User: The target is a host attachment protein from Phenylobacterium, possibly a single domain of it: MELTGVTWIVTADARQARIFEERVRAGDVRELPDLRMAAAEREESHRHKVTVHNNGGSGRHGAGEHDPALETERRFMREVAEALEAGLRRKAYETLVLMAPPRALGLLRAELSPAVARAVEAADPHDRIHDHADAVREHLRDARARA

The starting design is an 80-residue minibinder: DRRRQIEVLRRHGGDSRVARELADELEKLLDDPSFLPEDAIAYVLKKNGDRALAERIARAMRPVLRPDIYRWFVRDLGID

Predicted structure:
Amino acid sequence: MELTGVTWIVTADARQARIFEERVRAGDVRELPDLRMAAAEREESHRHKVTVHNNGGSGRHGAGEHDPALETERRFMREVAEALEAGLRRKAYETLVLMAPPRALGLLRAELSPAVARAVEAADPHDRIHDHADAVREHLRDARARA
Amino acid sequence: DRRRQIEVLRRHGGDSRVARELADELEKLLDDPSFLPEDAIAYVLKKNGDRALAERIARAMRPVLRPDIYRWFVRDLGID
């Protein structure tokens, strides 16, 4: 009988991530507040940005890589993925459920190591970042029923 | 009623060792008021793979569960 087995539930969007824990299958869901993450604020006087403004160089632009917001989001999702890798390495969880809007979910999945990706049981393509644990639990139950 | 769910496993599990062992384990877990026996039952029956047992238990669970919980239960179990 294998009701033992910790599940982590990640709620994330482009700016924040939270991790919840289901310690035993069908048991309570509670947030792990020490694992909350937030994207770094955009620097108003970014050192590279100031240097670019002061350069006397060409006004050339590169093709296809001019979205600082996307790059910031990708960097944040890498941070989230690193936290999940660390948790897996210390055996803090065995299964994983991801809850994030579609773009954030795709970026997060792309950053996961193969080991963390294999732990993903289900996904919920919605921004649940403001939900308390009770609502997260209901969404977890729905995501599992669809998987 | 959570105890009625355990009773379903005992009365309708037949000779199934899985149903009997699950009922025994649930007895120990009901001290936690946040624990959801219907989620555990669906999980174990789905993982076990005995569809006839799962369908028999689901039928017996219908009068025990609220209608919205029952709909979730059969959906999670993979029963139409």

Where do they meet?

Expert: The site combines the target's loop residues M1 to L3 and V24 to D28 with a helical stretch running from R137 to A145. A binder loop lies across it, with S34 against the target's D28, F35 against A26, and L36 against R137 and R141. From the binder's third helix, D39 forms a salt bridge with the target's R141, while A40, Y43 and V44 cover the target's N-terminal end. The fifth helix sets W72 against the target's R141, and R75 and D76 against A145.

All structures and outcomes here are computed predictions, with no experimental test behind them. Each variant is compared with its parent, the best design up to that point.

User: What does L36D do?

Expert: It is predicted to bind much more weakly. The parent's L36 forms a backbone-to-backbone hydrogen bond with the target's A26 and rests against R137 and R141. With aspartate, the binder has no reliable placement. An acid might seem suited to two arginines, but their stems are hydrocarbon, and a short, charged side chain probably covers them poorly.

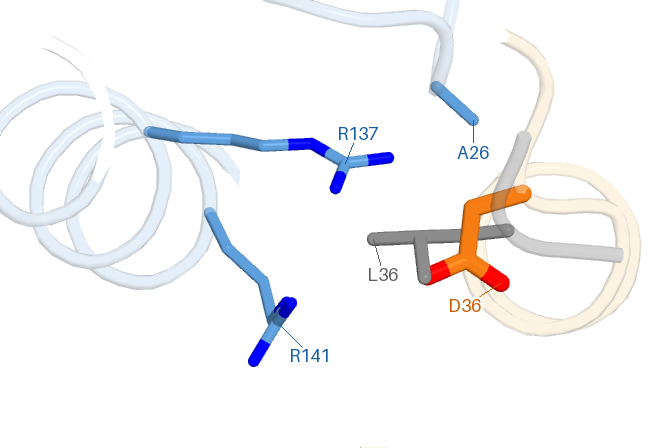
L36D near the target's A26, R137 and R141, with the old side chain gray, the new one orange and target residues blue. Throughout, dashed lines are the polar contacts of just the one model drawn; some don't hold up in repeat predictions, and the text doesn't count them.

User: How about L29M with S34N?

Expert: Predicted binding is about the same. N34 keeps serine's contact with the target's D28 and its backbone hydrogen bond to R137, and adds a hydrogen bond to D28. L29 only grazes the target's L3, and M29 has no lasting contact. The extra bond brings no evident benefit in this pair, perhaps because water competes for it.

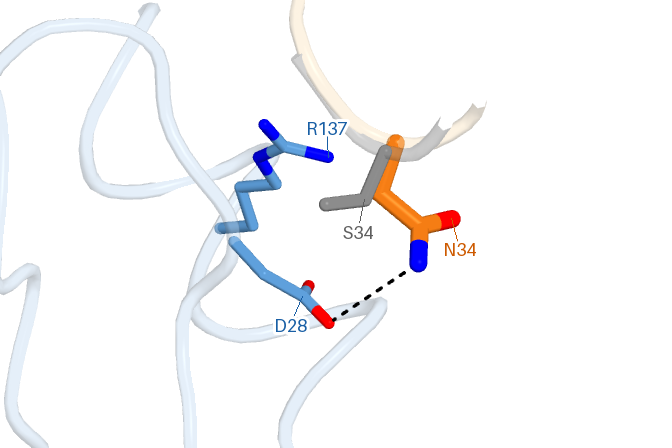
S34N with the target's D28 and R137.

User: And L22V with L36Q?

Expert: This variant is predicted to bind worse. Position 22 makes no consistent target contact as either residue. Q36 preserves the backbone bond to the target's A26 and the contact with R137, but loses R141. That loss could be the cost, though V22 might also disturb the binder's own packing.

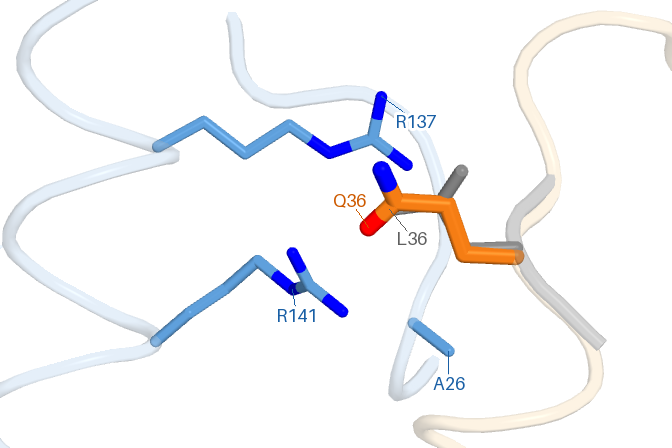
L36Q beside the target's A26, R137 and R141.

User: What if F35M accompanies L36D?

Expert: The pair is predicted to bind far worse. The parent's F35 and L36 both engage the target's A26, whereas the variant cannot be placed with confidence. L36D alone is already this damaging in the predictions, so little can be learned about methionine.

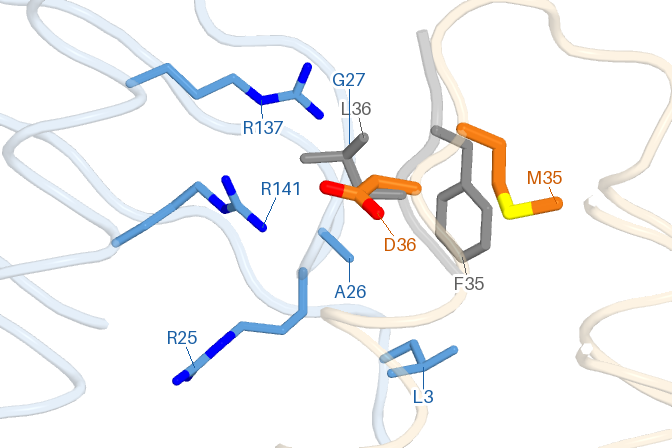
F35M and L36D laid onto the parent's pose, with the target's L3, R25, A26, G27, R137 and R141.

User: What happens with P33E and W72R?

Expert: Together they are predicted to bind more weakly. W72 lies against the target's R141 and hydrogen-bonds to its backbone, while P33 has no stable target contact. The variant's pose is too uncertain to read new contacts from. Losing proline could loosen the binding loop, and losing tryptophan removes a broad surface, but the effects cannot be separated.

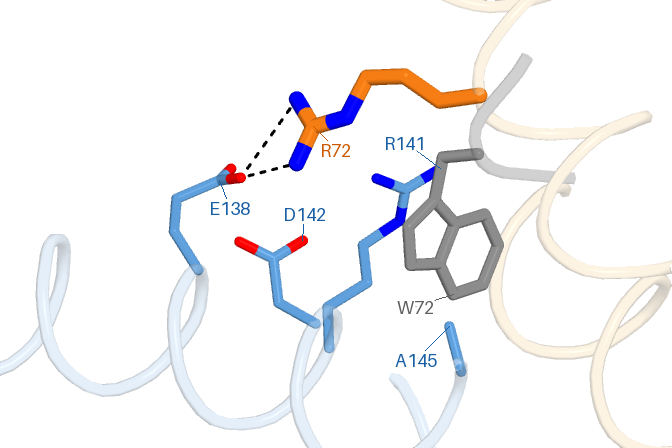
W72R near the target's E138, R141, D142 and A145.

User: What about L36V with K46S?

Expert: They are predicted to bind much worse, and no dependable pose emerges. The parent's K46 only brushes the target's A147, so the more heavily engaged L36 is the likelier source. Valine is hydrophobic but shorter, and may not reach the target's R137 and R141.

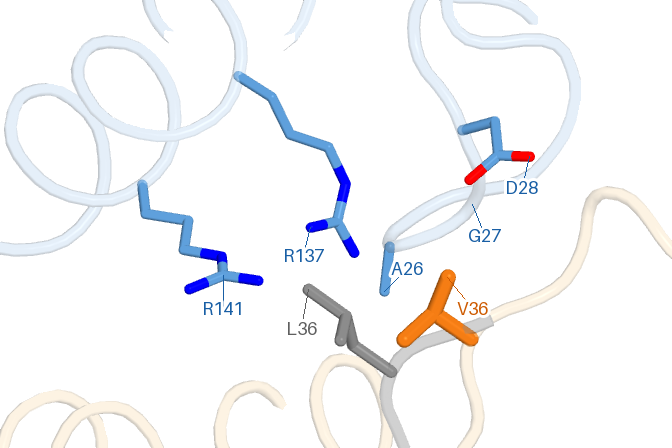
L36V with the target's A26, G27, D28, R137 and R141.

User: And F35L with L36R?

Expert: Predicted binding is essentially unchanged. L35 meets the target's A26 as phenylalanine does. R36 keeps the backbone bond to A26 and the contact with R137, stops packing against R141, and gains a salt bridge with the target's E138. That attraction may offset having its positive charge near both target arginines. Elsewhere, the binder's E25 gains a hydrogen bond to the target's M1 backbone, and Y43 loses L3. The starting design remains the parent.

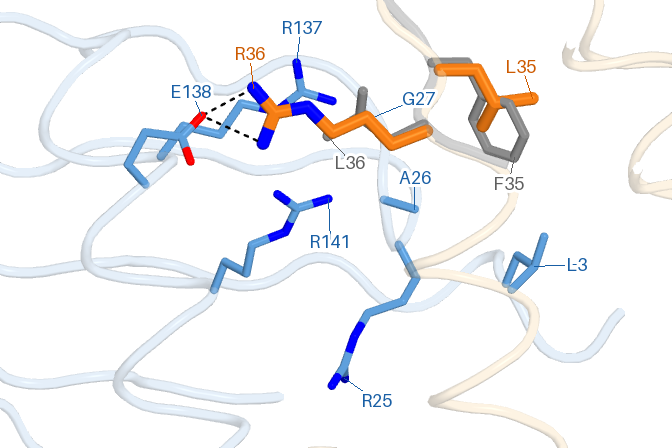
F35L and L36R among the target's L3, R25, A26, G27, R137, E138 and R141.

User: What does R75Q do?

Expert: It is predicted to bind more tightly, and becomes the parent. Both side chains rest against the target's A145, so the contacts do not explain the gain. Possibly a moderately sized, neutral polar residue suits this spot near the target's arginine-rich end.

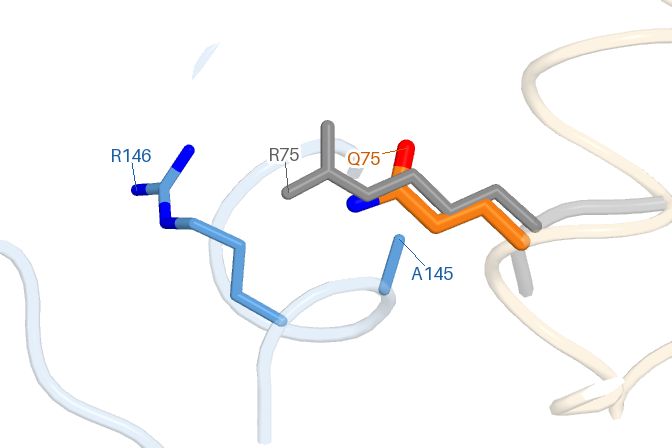
R75Q beside the target's A145 and R146.

User: How does L29M with D76M compare?

Expert: This combination is predicted to bind better, and both substitutions carry forward. D76 touches only the target's A145, while M76 reaches R144 too, plausibly laying its flexible, nonpolar chain along the arginine stem. Position 29 trades a glancing contact with the target's L3 for one with V24. M76 offers the clearer explanation, but neither substitution is examined alone.

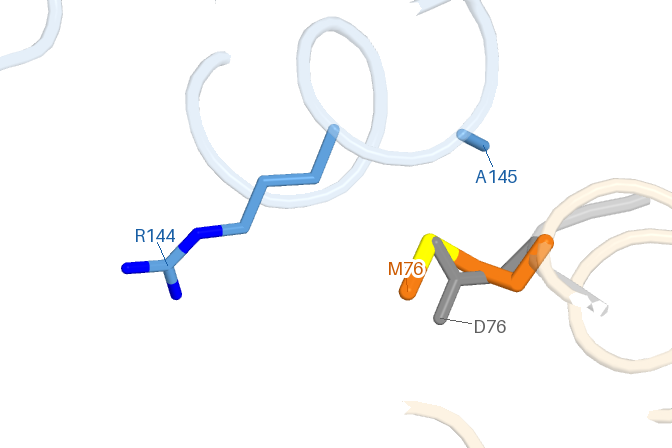
D76M with the target's R144 and A145.

User: What about E25R?

Expert: It makes no appreciable difference to predicted binding, so the parent stays. The binder's E25 lightly touches the target's M1 and L3, whereas arginine forms a salt bridge with E2. An ion pair at a flexible chain end may be worth little.

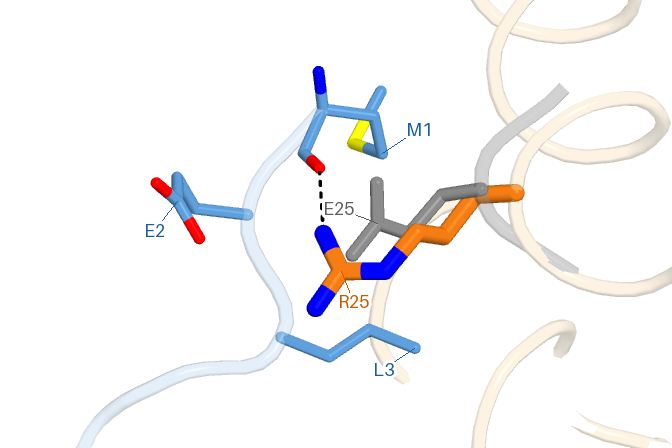
E25R near the target's M1, E2 and L3.

User: And F35Y with W72E?

Expert: The variant is predicted to bind far more weakly. In the parent, F35 meets the target's A26 and W72 covers R141; after the changes, the binder's position is unresolved. Glutamate would sit near the target's acidic E138 and D142, which may repel it, although tyrosine could contribute too.

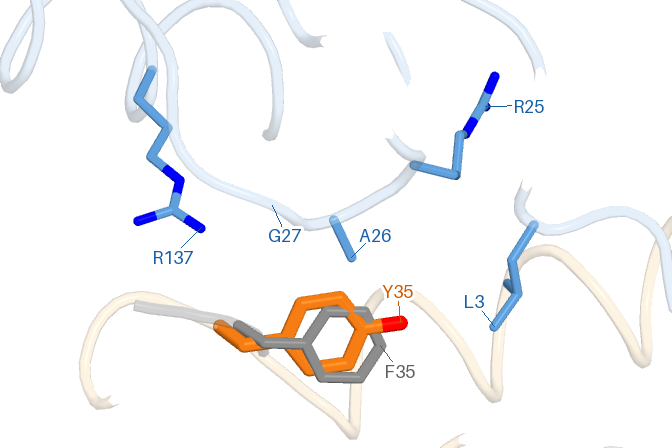
F35Y with the target's L3, R25, A26, G27 and R137.

User: What comes of Q75F?

Expert: It is predicted to bind much worse. Phenylalanine retains glutamine's contact with the target's A145 and adds R146, so the contacts do not account for the drop. A rigid, bulky ring may fit poorly where a flexible polar chain is accommodated.

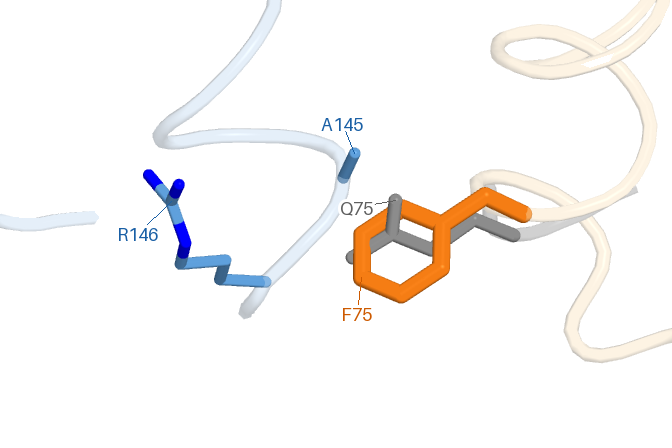
Q75F beside the target's A145 and R146.

User: How about L36P with Y43K?

Expert: This pair is predicted to bind much more weakly, with no trustworthy pose. Proline lacks a backbone NH and restricts the loop, which could disrupt L36's pairing with the target's A26. Lysine replaces a ring lying against the target's R25 with a like charge. Either might be responsible.

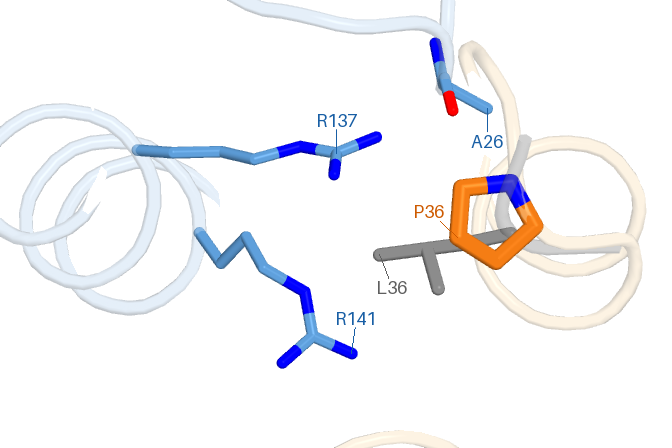
L36P laid onto the parent's pose, with the target's A26, R137 and R141.

User: What does F35Y do alone?

Expert: It is predicted to bind worse. Y35 still contacts the target's A26 and also reaches G27, but the added hydroxyl may be awkward to bury there. The drop is smaller than with W72E included, suggesting that the glutamate adds harm of its own.

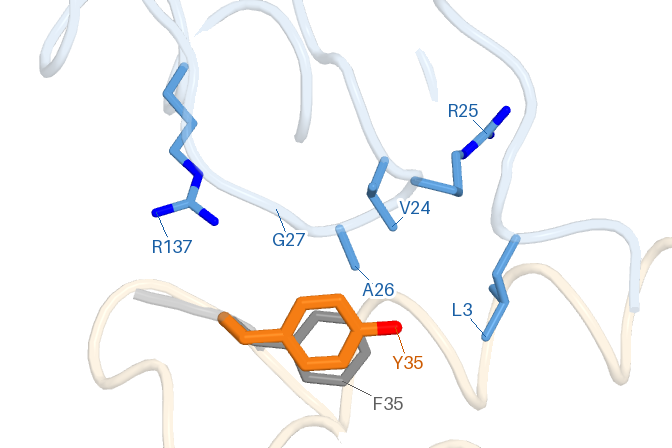
F35Y among the target's L3, V24, R25, A26, G27 and R137.

User: And L22V with Y43L?

Expert: These are predicted to bind more weakly. In this parent L22 touches the target's M1, as does V22. L43 keeps tyrosine's contact with the target's R25 and adds R144. The binder's V44 also gains the target's L3, and K46 hydrogen-bonds to the R144 backbone. These gains leave the decline unexplained; the smaller side chains may fill space less well.

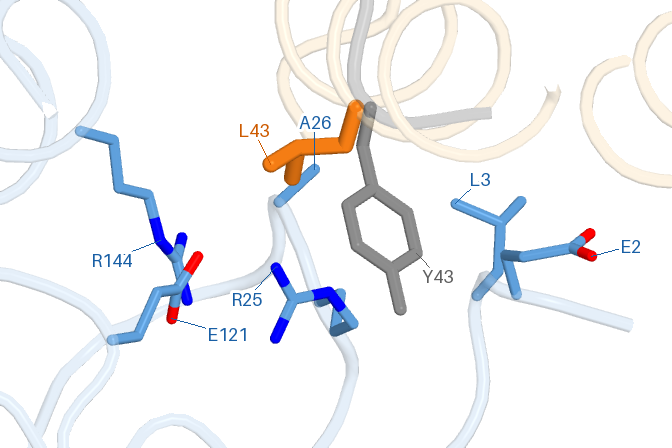
Y43L with the target's E2, L3, R25, A26, E121 and R144.

User: What happens with W72R and L77A?

Expert: The variant is predicted to bind more tightly, and replaces the parent. R72 gives up tryptophan's hydrogen bond to the target's R141 backbone, but stays against that residue despite their like charges and forms salt bridges with E138 and D142. The binder's M76 gains contact with R141, while D39 no longer packs against it. Position 77 has no steady role at the interface as either residue.

The salt bridges are a plausible benefit. Yet W72R is predicted to bind worse alongside P33E in the starting design, so its surroundings seem to matter, and L77A may contribute indirectly.

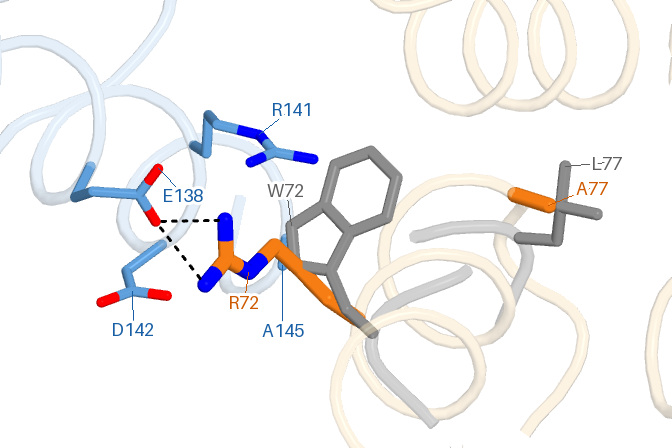
W72R and L77A, with the target's E138, R141, D142 and A145.

User: What about L36Q with R72K?

Expert: They are predicted to bind far worse. Q36 keeps leucine's contacts and adds a hydrogen bond to the target's R141. K72 retains the D142 salt bridge and the nearby like charge, but loses the E138 bridge and the packing against R141. The binder's D39 regains packing against R141, while M76 loses it and E25 loses the target's L3. Lysine probably cannot span both acids as arginine's broad tip does, though Q36 may share the cost.

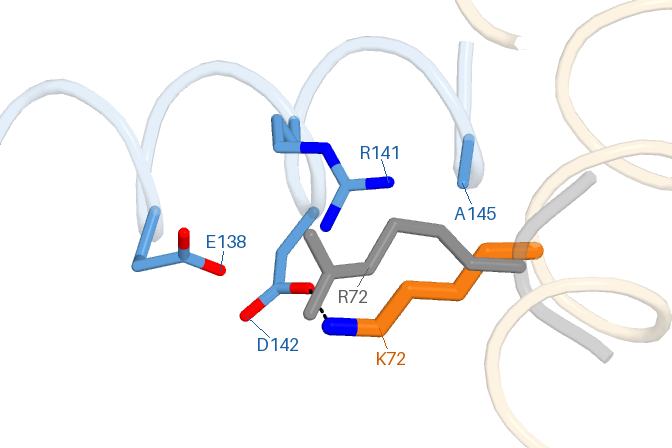
R72K near the target's E138, R141, D142 and A145.

User: Which design is best overall?

Expert: The one carrying L29M, W72R, R75Q, D76M and L77A is predicted to bind much more tightly than the starting design, and its interface is modelled with confidence.

Its sequence is: DRRRQIEVLRRHGGDSRVARELADELEKMLDDPSFLPEDAIAYVLKKNGDRALAERIARAMRPVLRPDIYRRFVQMAGID

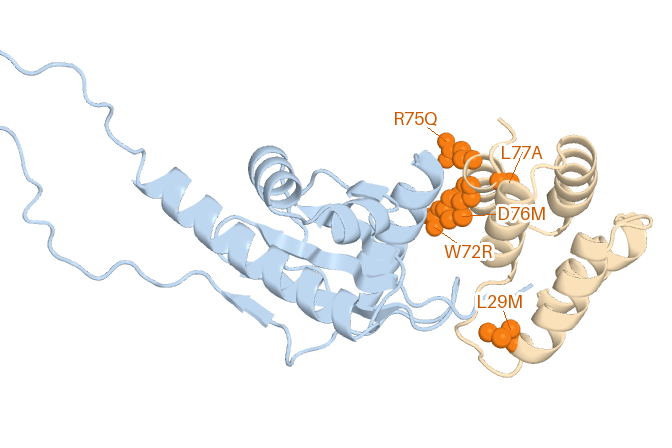
The final complex, with the target pale blue, the binder pale orange and side chains that differ from the start as orange spheres.

User: What does this target want from a binder?

Expert: The predictions favor a central loop that hydrogen-bonds to the target's A26 and R137, with phenylalanine at binder position 35 against L3 and A26, and leucine at 36 across R137 and R141. Leucine at 35 with arginine at 36 is tolerated. Around this loop, the binder's E38 and D39 pair with the target's R141, Y43 lies against R25, and A40 and V44 supply nonpolar contacts with L3 and M1.

Along the target's helix, the favored combination is arginine at binder position 72 bridging E138 and D142, glutamine at 75 beside A145, and methionine at 76 across R141, R144 and A145.

The predictions argue against aspartate at 36, tyrosine at 35 and phenylalanine at 75. Less certainly, because they appear only in pairs, they disfavor valine, proline or glutamine at 36, glutamate or lysine at 72, valine at 22, and lysine or leucine at 43. Extra contacts at the edges do not reliably improve predicted binding, so preserving the central loop's fit comes first.